# Mutating a helical minibinder against a DUF1778 protein

The surface this binder covers is one face of a helix and the loops around it, on a DUF1778 domain-containing protein from Lachnospiraceae. One end is mostly greasy, with phenylalanine, tyrosine and methionine side chains. The other is polar and acidic, rich in glutamate and asparagine.

Target sequence: MGAIYTEAQKEATRRYVSSTDQIRVRTDKGNLDFIKAHAEAMGETMGEFVNRAIMEAIYRDRGEILIETTHSDEYDISGRLLLSGDDHYEIDYIVDGVRKIKKLEEQKDVPSSFVSDYAWMSLENEYENELLGGE

The starting minibinder, 94 residues long: MTQKEFKNYFESAVKEILAQAEAGLANAKAALEDPNGDLPRTAVKQKQIIRNLRFSKAHLSQQIAKGALELLPLLAQADAYEKQAQDYKAQAEQ

This is the structural model for those sequences.
Amino acid sequence: MGAIYTEAQKEATRRYVSSTDQIRVRTDKGNLDFIKAHAEAMGETMGEFVNRAIMEAIYRDRGEILIETTHSDEYDISGRLLLSGDDHYEIDYIVDGVRKIKKLEEQKDVPSSFVSDYAWMSLENEYENELLGGE
Amino acid sequence: MTQKEFKNYFESAVKEILAQAEAGLANAKAALEDPNGDLPRTAVKQKQIIRNLRFSKAHLSQQIAKGALELLPLLAQADAYEKQAQDYKAQAEQ
Repeated sequence: MGAIYTEAQKEATRRYVSSTDQIRVRTDKGNLDFIKAHAEAMGETMGEFVNRAIMEAIYRDRGEILIETTHSDEYDISGRLLLSGDDHYEIDYIVDGVRKIKKLEEQKDVPSSFVSDYAWMSLENEYENELLGGE
Repeated sequence: MTQKEFKNYFESAVKEILAQAEAGLANAKAALEDPNGDLPRTAVKQKQIIRNLRFSKAHLSQQIAKGALELLPLLAQADAYEKQAQDYKAQAEQ
């Protein structure tokens, strides 16, 4: 039991480390509890909150609005639906450690749920086609 | 996009998905009847058809609820194709 459990733990750690990047930040003493309390209030882990805040700041600095985030349970694909200037939608996503952007047609009055679902459907199909050898 | 432009975009997207589903179902039938058929590829293609049809059905249902009842034949077609794709997917996975 212990040996098998230990090897499974080692393998899970290796996959996590190899599939993620890390940043380290220092903040004034006392801020950690403040940050933890806010993340809890939003229903997020600290990591989820910090990543969201950083990405929102980046998008805001570029004049883009973060509409929603999505994640494929079947594939490790994380996506962020953005509304750029002039009402263009795009999805900024990461698959296999490579950041990609899927730009969508200019659509001022298209419901965001339709655009998001359609784009997400298309992303998973594209990934599967790559796995099948580009069909 | 005006309401007319969205209606055209929406209908075009759904009709394209339905046409691709019909073609994909024919391909699945051929692959399942072929002794040398690529069954793992067929199963993935049926999964894609199912995903696309579920998208279409969800959004067609929303438009029908808004009073666009002319979309009912498309919804029925998508439902029928999804059931067939589920059958072919199951056969390919055996």

The binder's first helix lies against target residues V110, P111 and F114, while its second follows the target helix from F114 to L132. All structures and binding changes here are computed rather than measured, and each outcome reflects how a structure prediction model rates that variant's interface. Each design is compared with its parent sequence, the best one up to that point.

## Q to F at position 48, H to V at position 59

Mutating Q to F at position 48 and H to V at position 59 is expected to reduce affinity sharply. On the binder's second helix, Q48 hydrogen bonds to target N125, E128 and N129, while H59 rests against target F114 and hydrogen bonds to D117. Neither new side chain can make such bonds, which may be why the binder can no longer be placed reliably.

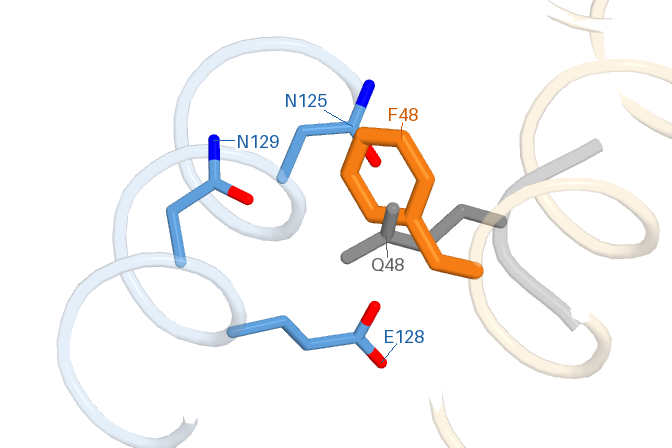
Q to F at position 48, with the old side chain in gray, the new one in orange and target N125, E128 and N129 in blue. Each close-up shows one of several predicted models, with close polar atoms joined by dashes; the description keeps to bonds found in a majority of the models.

## F to V at position 10, H to Q at position 59

With F to V at position 10 and H to Q at position 59, the design comes out far behind in the prediction. Both original residues touch target F114, one from each binder helix. Removing both rings could leave it poorly covered, but the modelled complex is too uncertain to show what the replacements do.

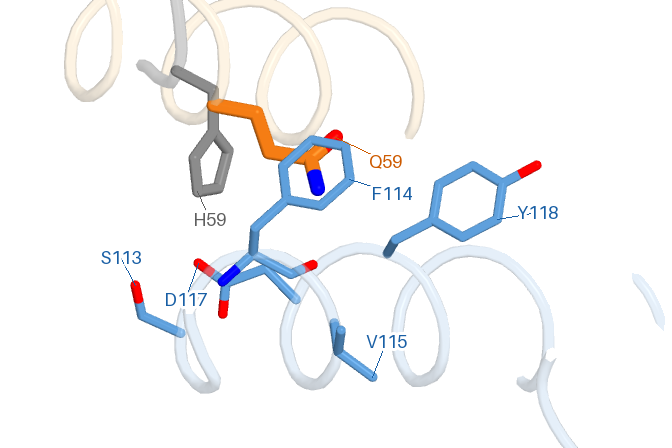
H to Q at position 59, laid onto the parent's pose near target F114 and D117.

## K to H at position 45

The mutation K to H at position 45 is expected to enhance affinity greatly. The lysine, on the second helix, hydrogen bonds to target N129, whereas histidine only grazes L132. Elsewhere, binder F6 gains contact with target F114, and binder Q48 loses its packing against target E128. These small shifts do not explain so large a gain. This design becomes the parent sequence.

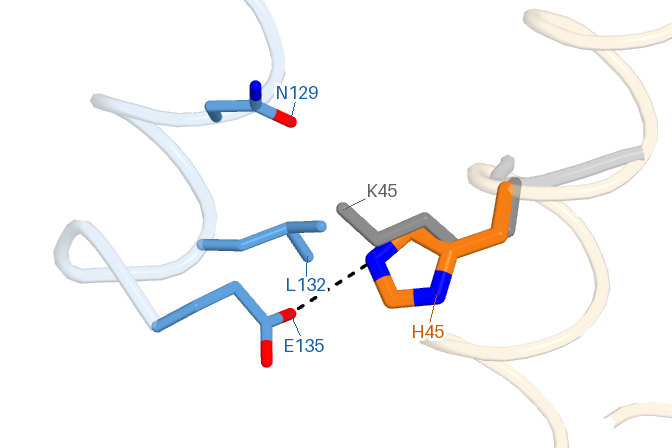
K to H at position 45, beside target N129, L132 and E135.

## R to I at position 51

Changing R to I at position 51 puts the design far behind in the prediction. From the second helix, the arginine forms salt bridges with target E124 and E128, hydrogen bonds to N125 and leans on M121. Short, uncharged isoleucine is probably a poor match for this acidic patch, and no dependable binding arrangement emerges.

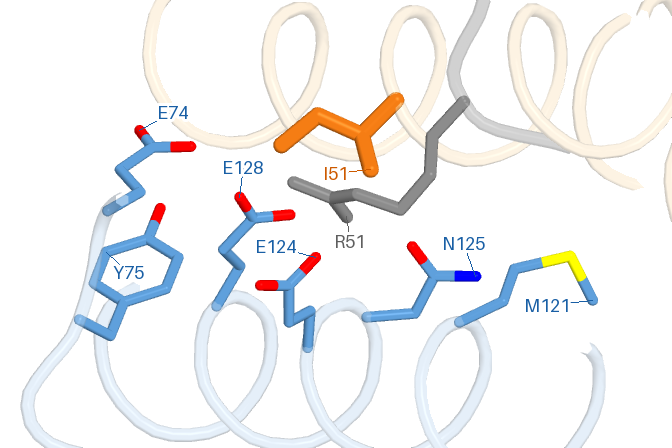
R to I at position 51, laid onto the parent's pose near target M121, E124, N125 and E128.

## R to Y at position 51, F to N at position 55

Together, R to Y at position 51 and F to N at position 55 are expected to reduce affinity severely. Tyrosine lacks the charge that pairs with the target's glutamates, and asparagine lacks the ring that binder F55 sets among target F114, D117, Y118 and M121. Either loss could account for the binder's now uncertain placement.

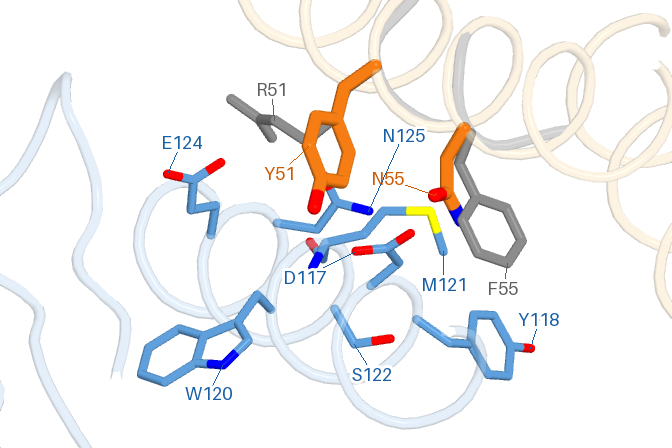
R to Y at position 51 and F to N at position 55, laid onto the parent's pose near target D117, Y118, M121 and E124.

## A to V at position 13, A to K at position 58

The design with A to V at position 13 and A to K at position 58 comes out ahead in the prediction. Neither alanine consistently reaches the target. Valine, on the first helix, now nestles against target F114 and Y118, and lysine, on the second, forms a salt bridge with D117. Both suit their surroundings, though their contributions cannot be separated. They join H45 in the parent sequence.

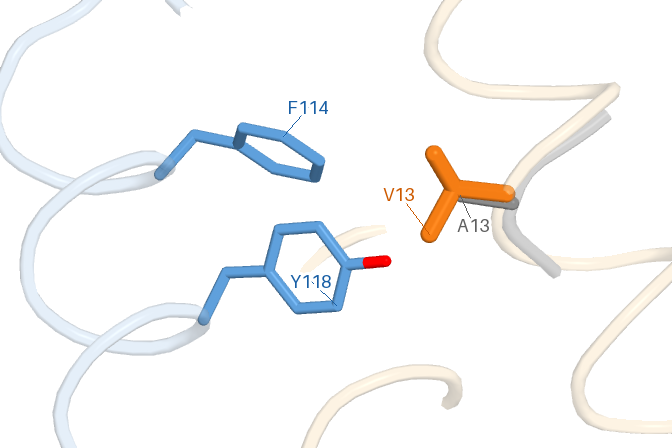
A to V at position 13, beside target F114 and Y118.

## F to Y at position 6

Swapping F to Y at position 6 leaves predicted affinity about the same. This first-helix ring keeps its contacts with target V110 and P111 but loses F114. The added hydroxyl seems to be tolerated without helping, and the parent sequence keeps phenylalanine.

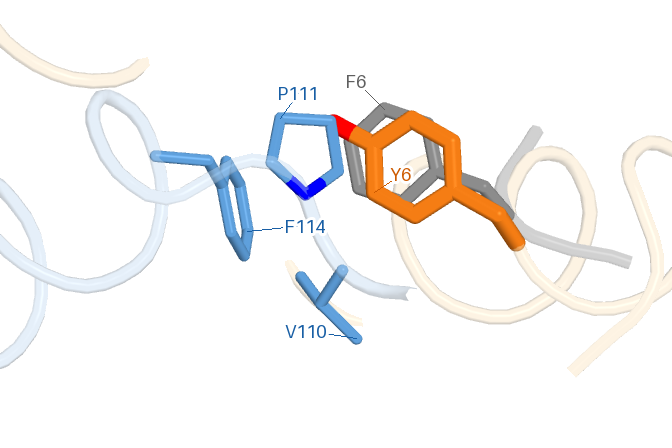
F to Y at position 6, with target V110, P111 and F114.

## I to L at position 17, R to M at position 41

Combining I to L at position 17 with R to M at position 41 is expected to reduce affinity greatly. In the parent, binder I17 just brushes target M121, while binder R41 lies against target L132 and hydrogen bonds to its backbone. Neither replacement holds a lasting contact. The binder also shifts, and its Y9 loses packing against target F114, so the cost may extend beyond the mutated sites.

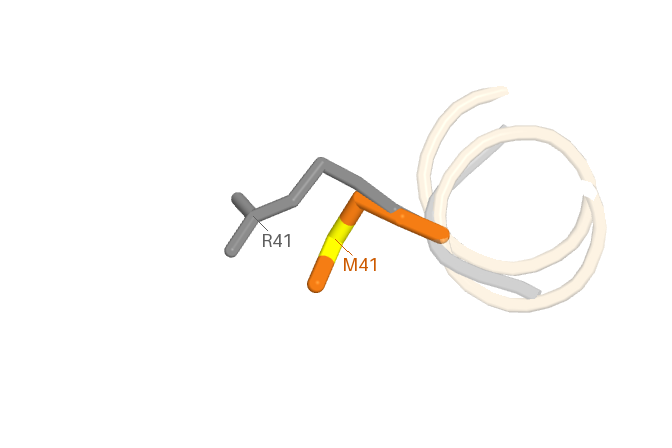
R to M at position 41, with the old binder laid onto the new pose and no target residue close enough to draw.

## F to V at position 10

On its own, F to V at position 10 comes out roughly level in the prediction. Valine still reaches target F114. Binder Y9 takes over from F6 against target V110, and binder M1 loses its hydrogen bond to target D109. This points to position 59 as the problem in the earlier pairing, although the parent has changed since then. The mutation is not carried forward.

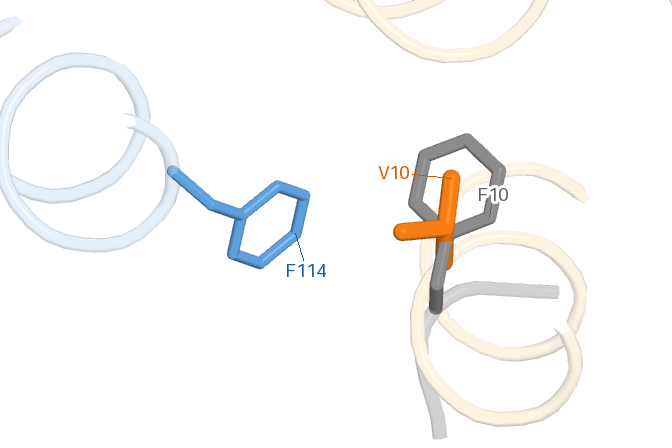
F to V at position 10, next to target F114.

## R to W at position 51

Mutating R to W at position 51 brings a large drop in predicted affinity. In this parent, arginine pairs with target E74, E124 and E128 and hydrogen bonds to N125, whereas tryptophan merely skims E124. Binder I17 gains contact with target M121, and binder Q48 moves its packing from target N125 to E128. Neither these adjustments nor the added bulk appears to make up for the missing charge.

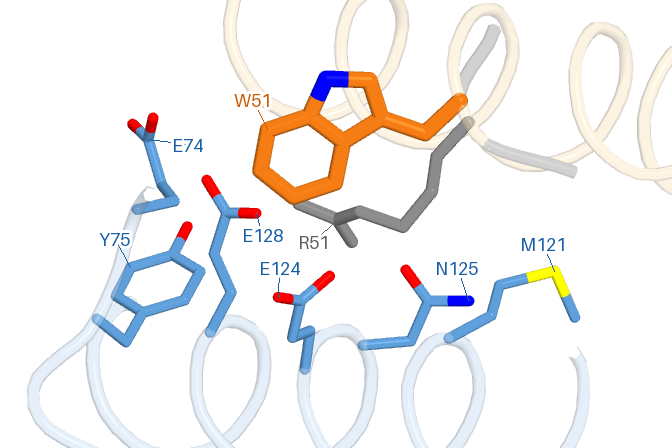
R to W at position 51, among target E74, E124, N125 and E128.

## Q to W at position 48

With Q to W at position 48, the design comes out behind in the prediction. Tryptophan spreads across target N125, E128 and N129 and still hydrogen bonds to E128, but glutamine's bonds to N129 and the N125 backbone disappear. A small amide that both donates and accepts hydrogen bonds seems the better fit, even though binder R41 gains a salt bridge with target E135.

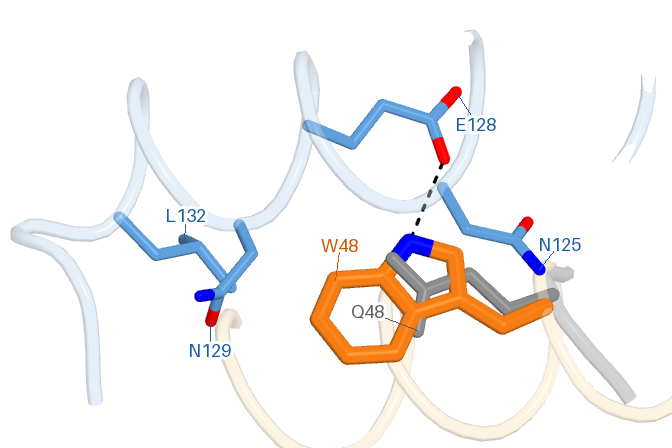
Q to W at position 48, facing target N125, E128, N129 and L132.

## F to A at position 6, Y to F at position 9

The pair F to A at position 6 and Y to F at position 9 is expected to reduce affinity. Alanine gives up the ring's contacts with target V110, P111 and F114. At position 9, phenylalanine still touches target E106 and F114 but has no hydroxyl to hydrogen bond with E106. Either loss from the first helix, or both, could be responsible.

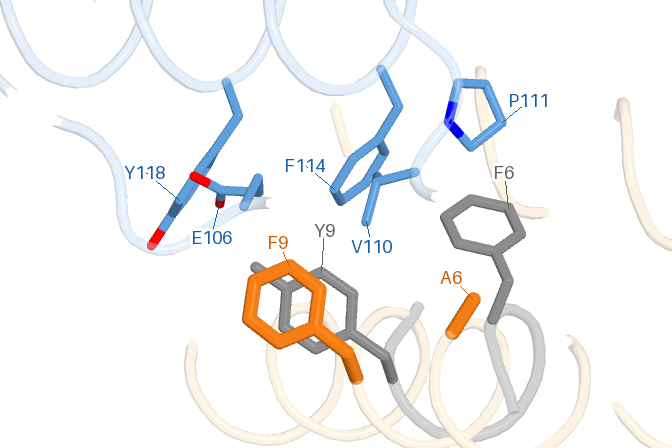
F to A at position 6 and Y to F at position 9, with target E106, V110, P111 and F114.

## V to R at position 44, N to V at position 52

A design carrying V to R at position 44 and N to V at position 52 falls behind in the prediction. The arginine trades contact with target L132 for a salt bridge with E135. The new valine stays against target M121 but cannot keep asparagine's hydrogen bond to N125. Binder R41 and Q48 also lose their bonds to the target backbone, so the added charge pair may not cover the losses along the second helix.

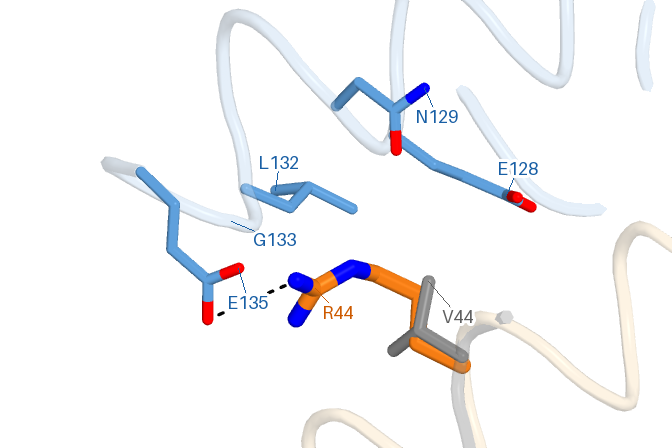
V to R at position 44, near target E128, L132 and E135.

## M to D at position 1

Changing M to D at position 1 makes little difference to expected affinity. Methionine, in the binder's opening loop, touches target V110 and makes a backbone hydrogen bond to D109, while aspartate finds no stable partner. Binder E5 comes close to the like-charged target D109, and binder R41 gains a salt bridge with target E135, effects that may offset each other. The parent sequence retains methionine.

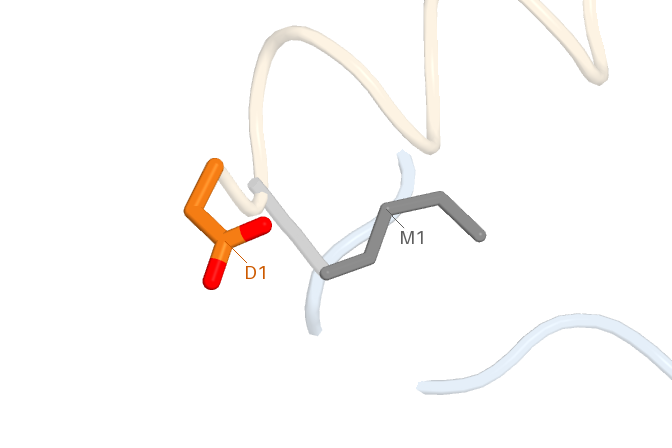
M to D at position 1, with the old binder laid onto the new pose and no target residue near enough to show.

## V to A at position 13, R to A at position 51

Making V to A at position 13 along with R to A at position 51 leaves the design far behind in the prediction. Alanine trims away the valine's reach toward target F114 and Y118, as well as the arginine's charge at the glutamate cluster. The binder's placement becomes unreliable. Given the other results at position 51, losing arginine is probably enough to hurt, though this design does not isolate it.

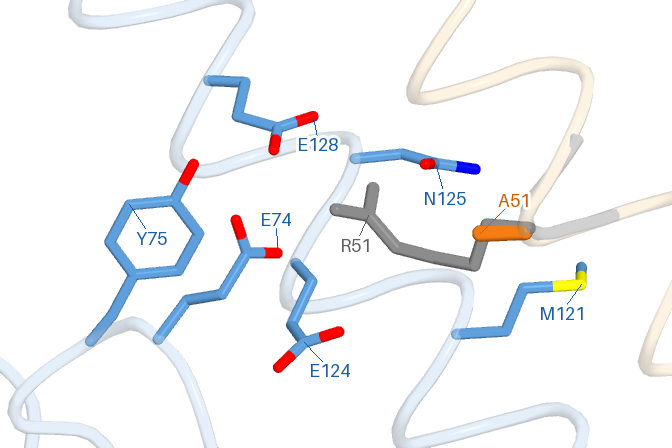
R to A at position 51, laid onto the parent's pose near target E74, E124, N125 and E128.

## F to S at position 6, V to I at position 13

Introducing F to S at position 6 and V to I at position 13 is expected to reduce affinity. Isoleucine keeps valine's contacts with target F114 and Y118. Serine hydrogen bonds to the backbone of target D109 but gives up V110, P111 and F114. Binder M1 also loses its contacts, and binder Y9 its bond to target E106. The missing ring is a plausible cause, but isoleucine's effect is not tested alone.

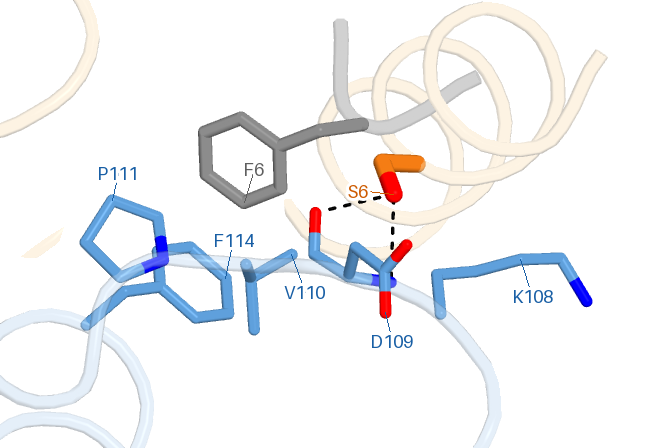
F to S at position 6, beside target D109, V110, P111 and F114.

## V to S at position 13, Q to A at position 48

With V to S at position 13 and Q to A at position 48, predicted affinity declines. Small, polar serine does not hold valine's contacts with target F114 and Y118, and alanine replaces glutamine's hydrogen bonds with only a glancing touch on N125 and E128. Binder Y9 also loses packing against target E106. Both mutations may contribute.

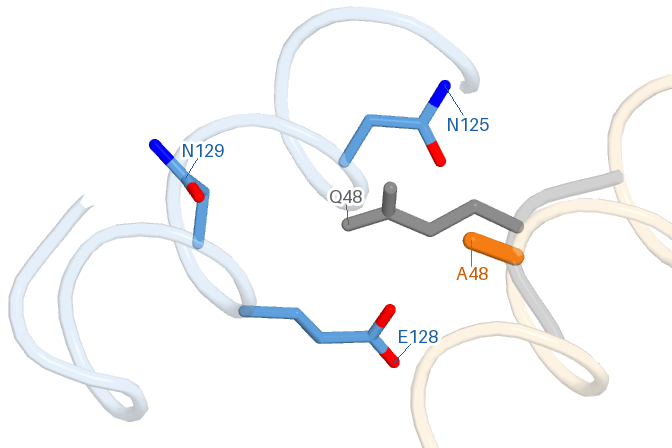
Q to A at position 48, opposite target N125, E128 and N129.

## The resulting design

The best design overall carries K to H at position 45, A to V at position 13 and A to K at position 58. It comes out far ahead of the start in the prediction, and its interface is modelled with confidence.

Final sequence: MTQKEFKNYFESVVKEILAQAEAGLANAKAALEDPNGDLPRTAVHQKQIIRNLRFSKKHLSQQIAKGALELLPLLAQADAYEKQAQDYKAQAEQ

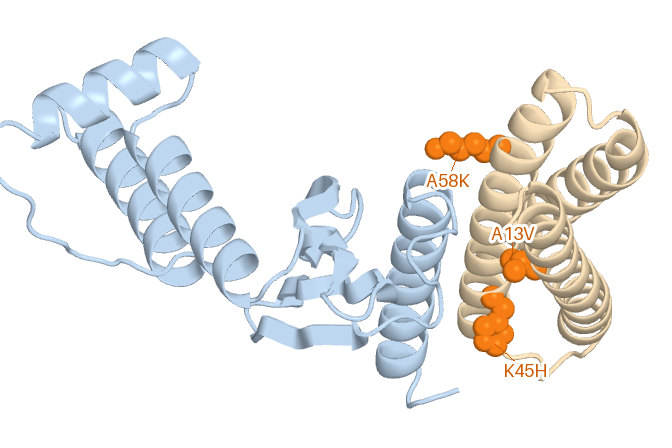
The final complex, with the target in pale blue, the binder in pale orange and the side chains that differ from the start as orange spheres.

## What this target wants from a binder

At the acidic end, the predictions favor arginine at binder position 51, facing target E74, E124 and E128. Every design that replaces it falls far behind. Around it, they favor the amides of binder Q48 and N52, which hydrogen bond at and near target N125. Binder K47 supplies further salt bridges, though it is never varied, and binder R41 and V44 cover target L132. Histidine is strongly preferred to lysine at position 45, for reasons the contacts leave open.

At the greasy end, the predictions favor surrounding target F114 with aromatic and nonpolar side chains: rings at binder positions 6, 9 and 55, and valine at 13. Binder K58 and H59 offer a positive charge and a hydrogen bond to neighboring target D117. Much of this evidence comes from paired mutations, so individual roles are less certain. There is some latitude, since aspartate at position 1, tyrosine at 6 and valine at 10 each change little.

The predictions argue against removing the positive charge at the glutamate cluster, exchanging hydrogen-bonding side chains for hydrophobic ones, and cutting the rings at positions 6 and 55 down to small residues.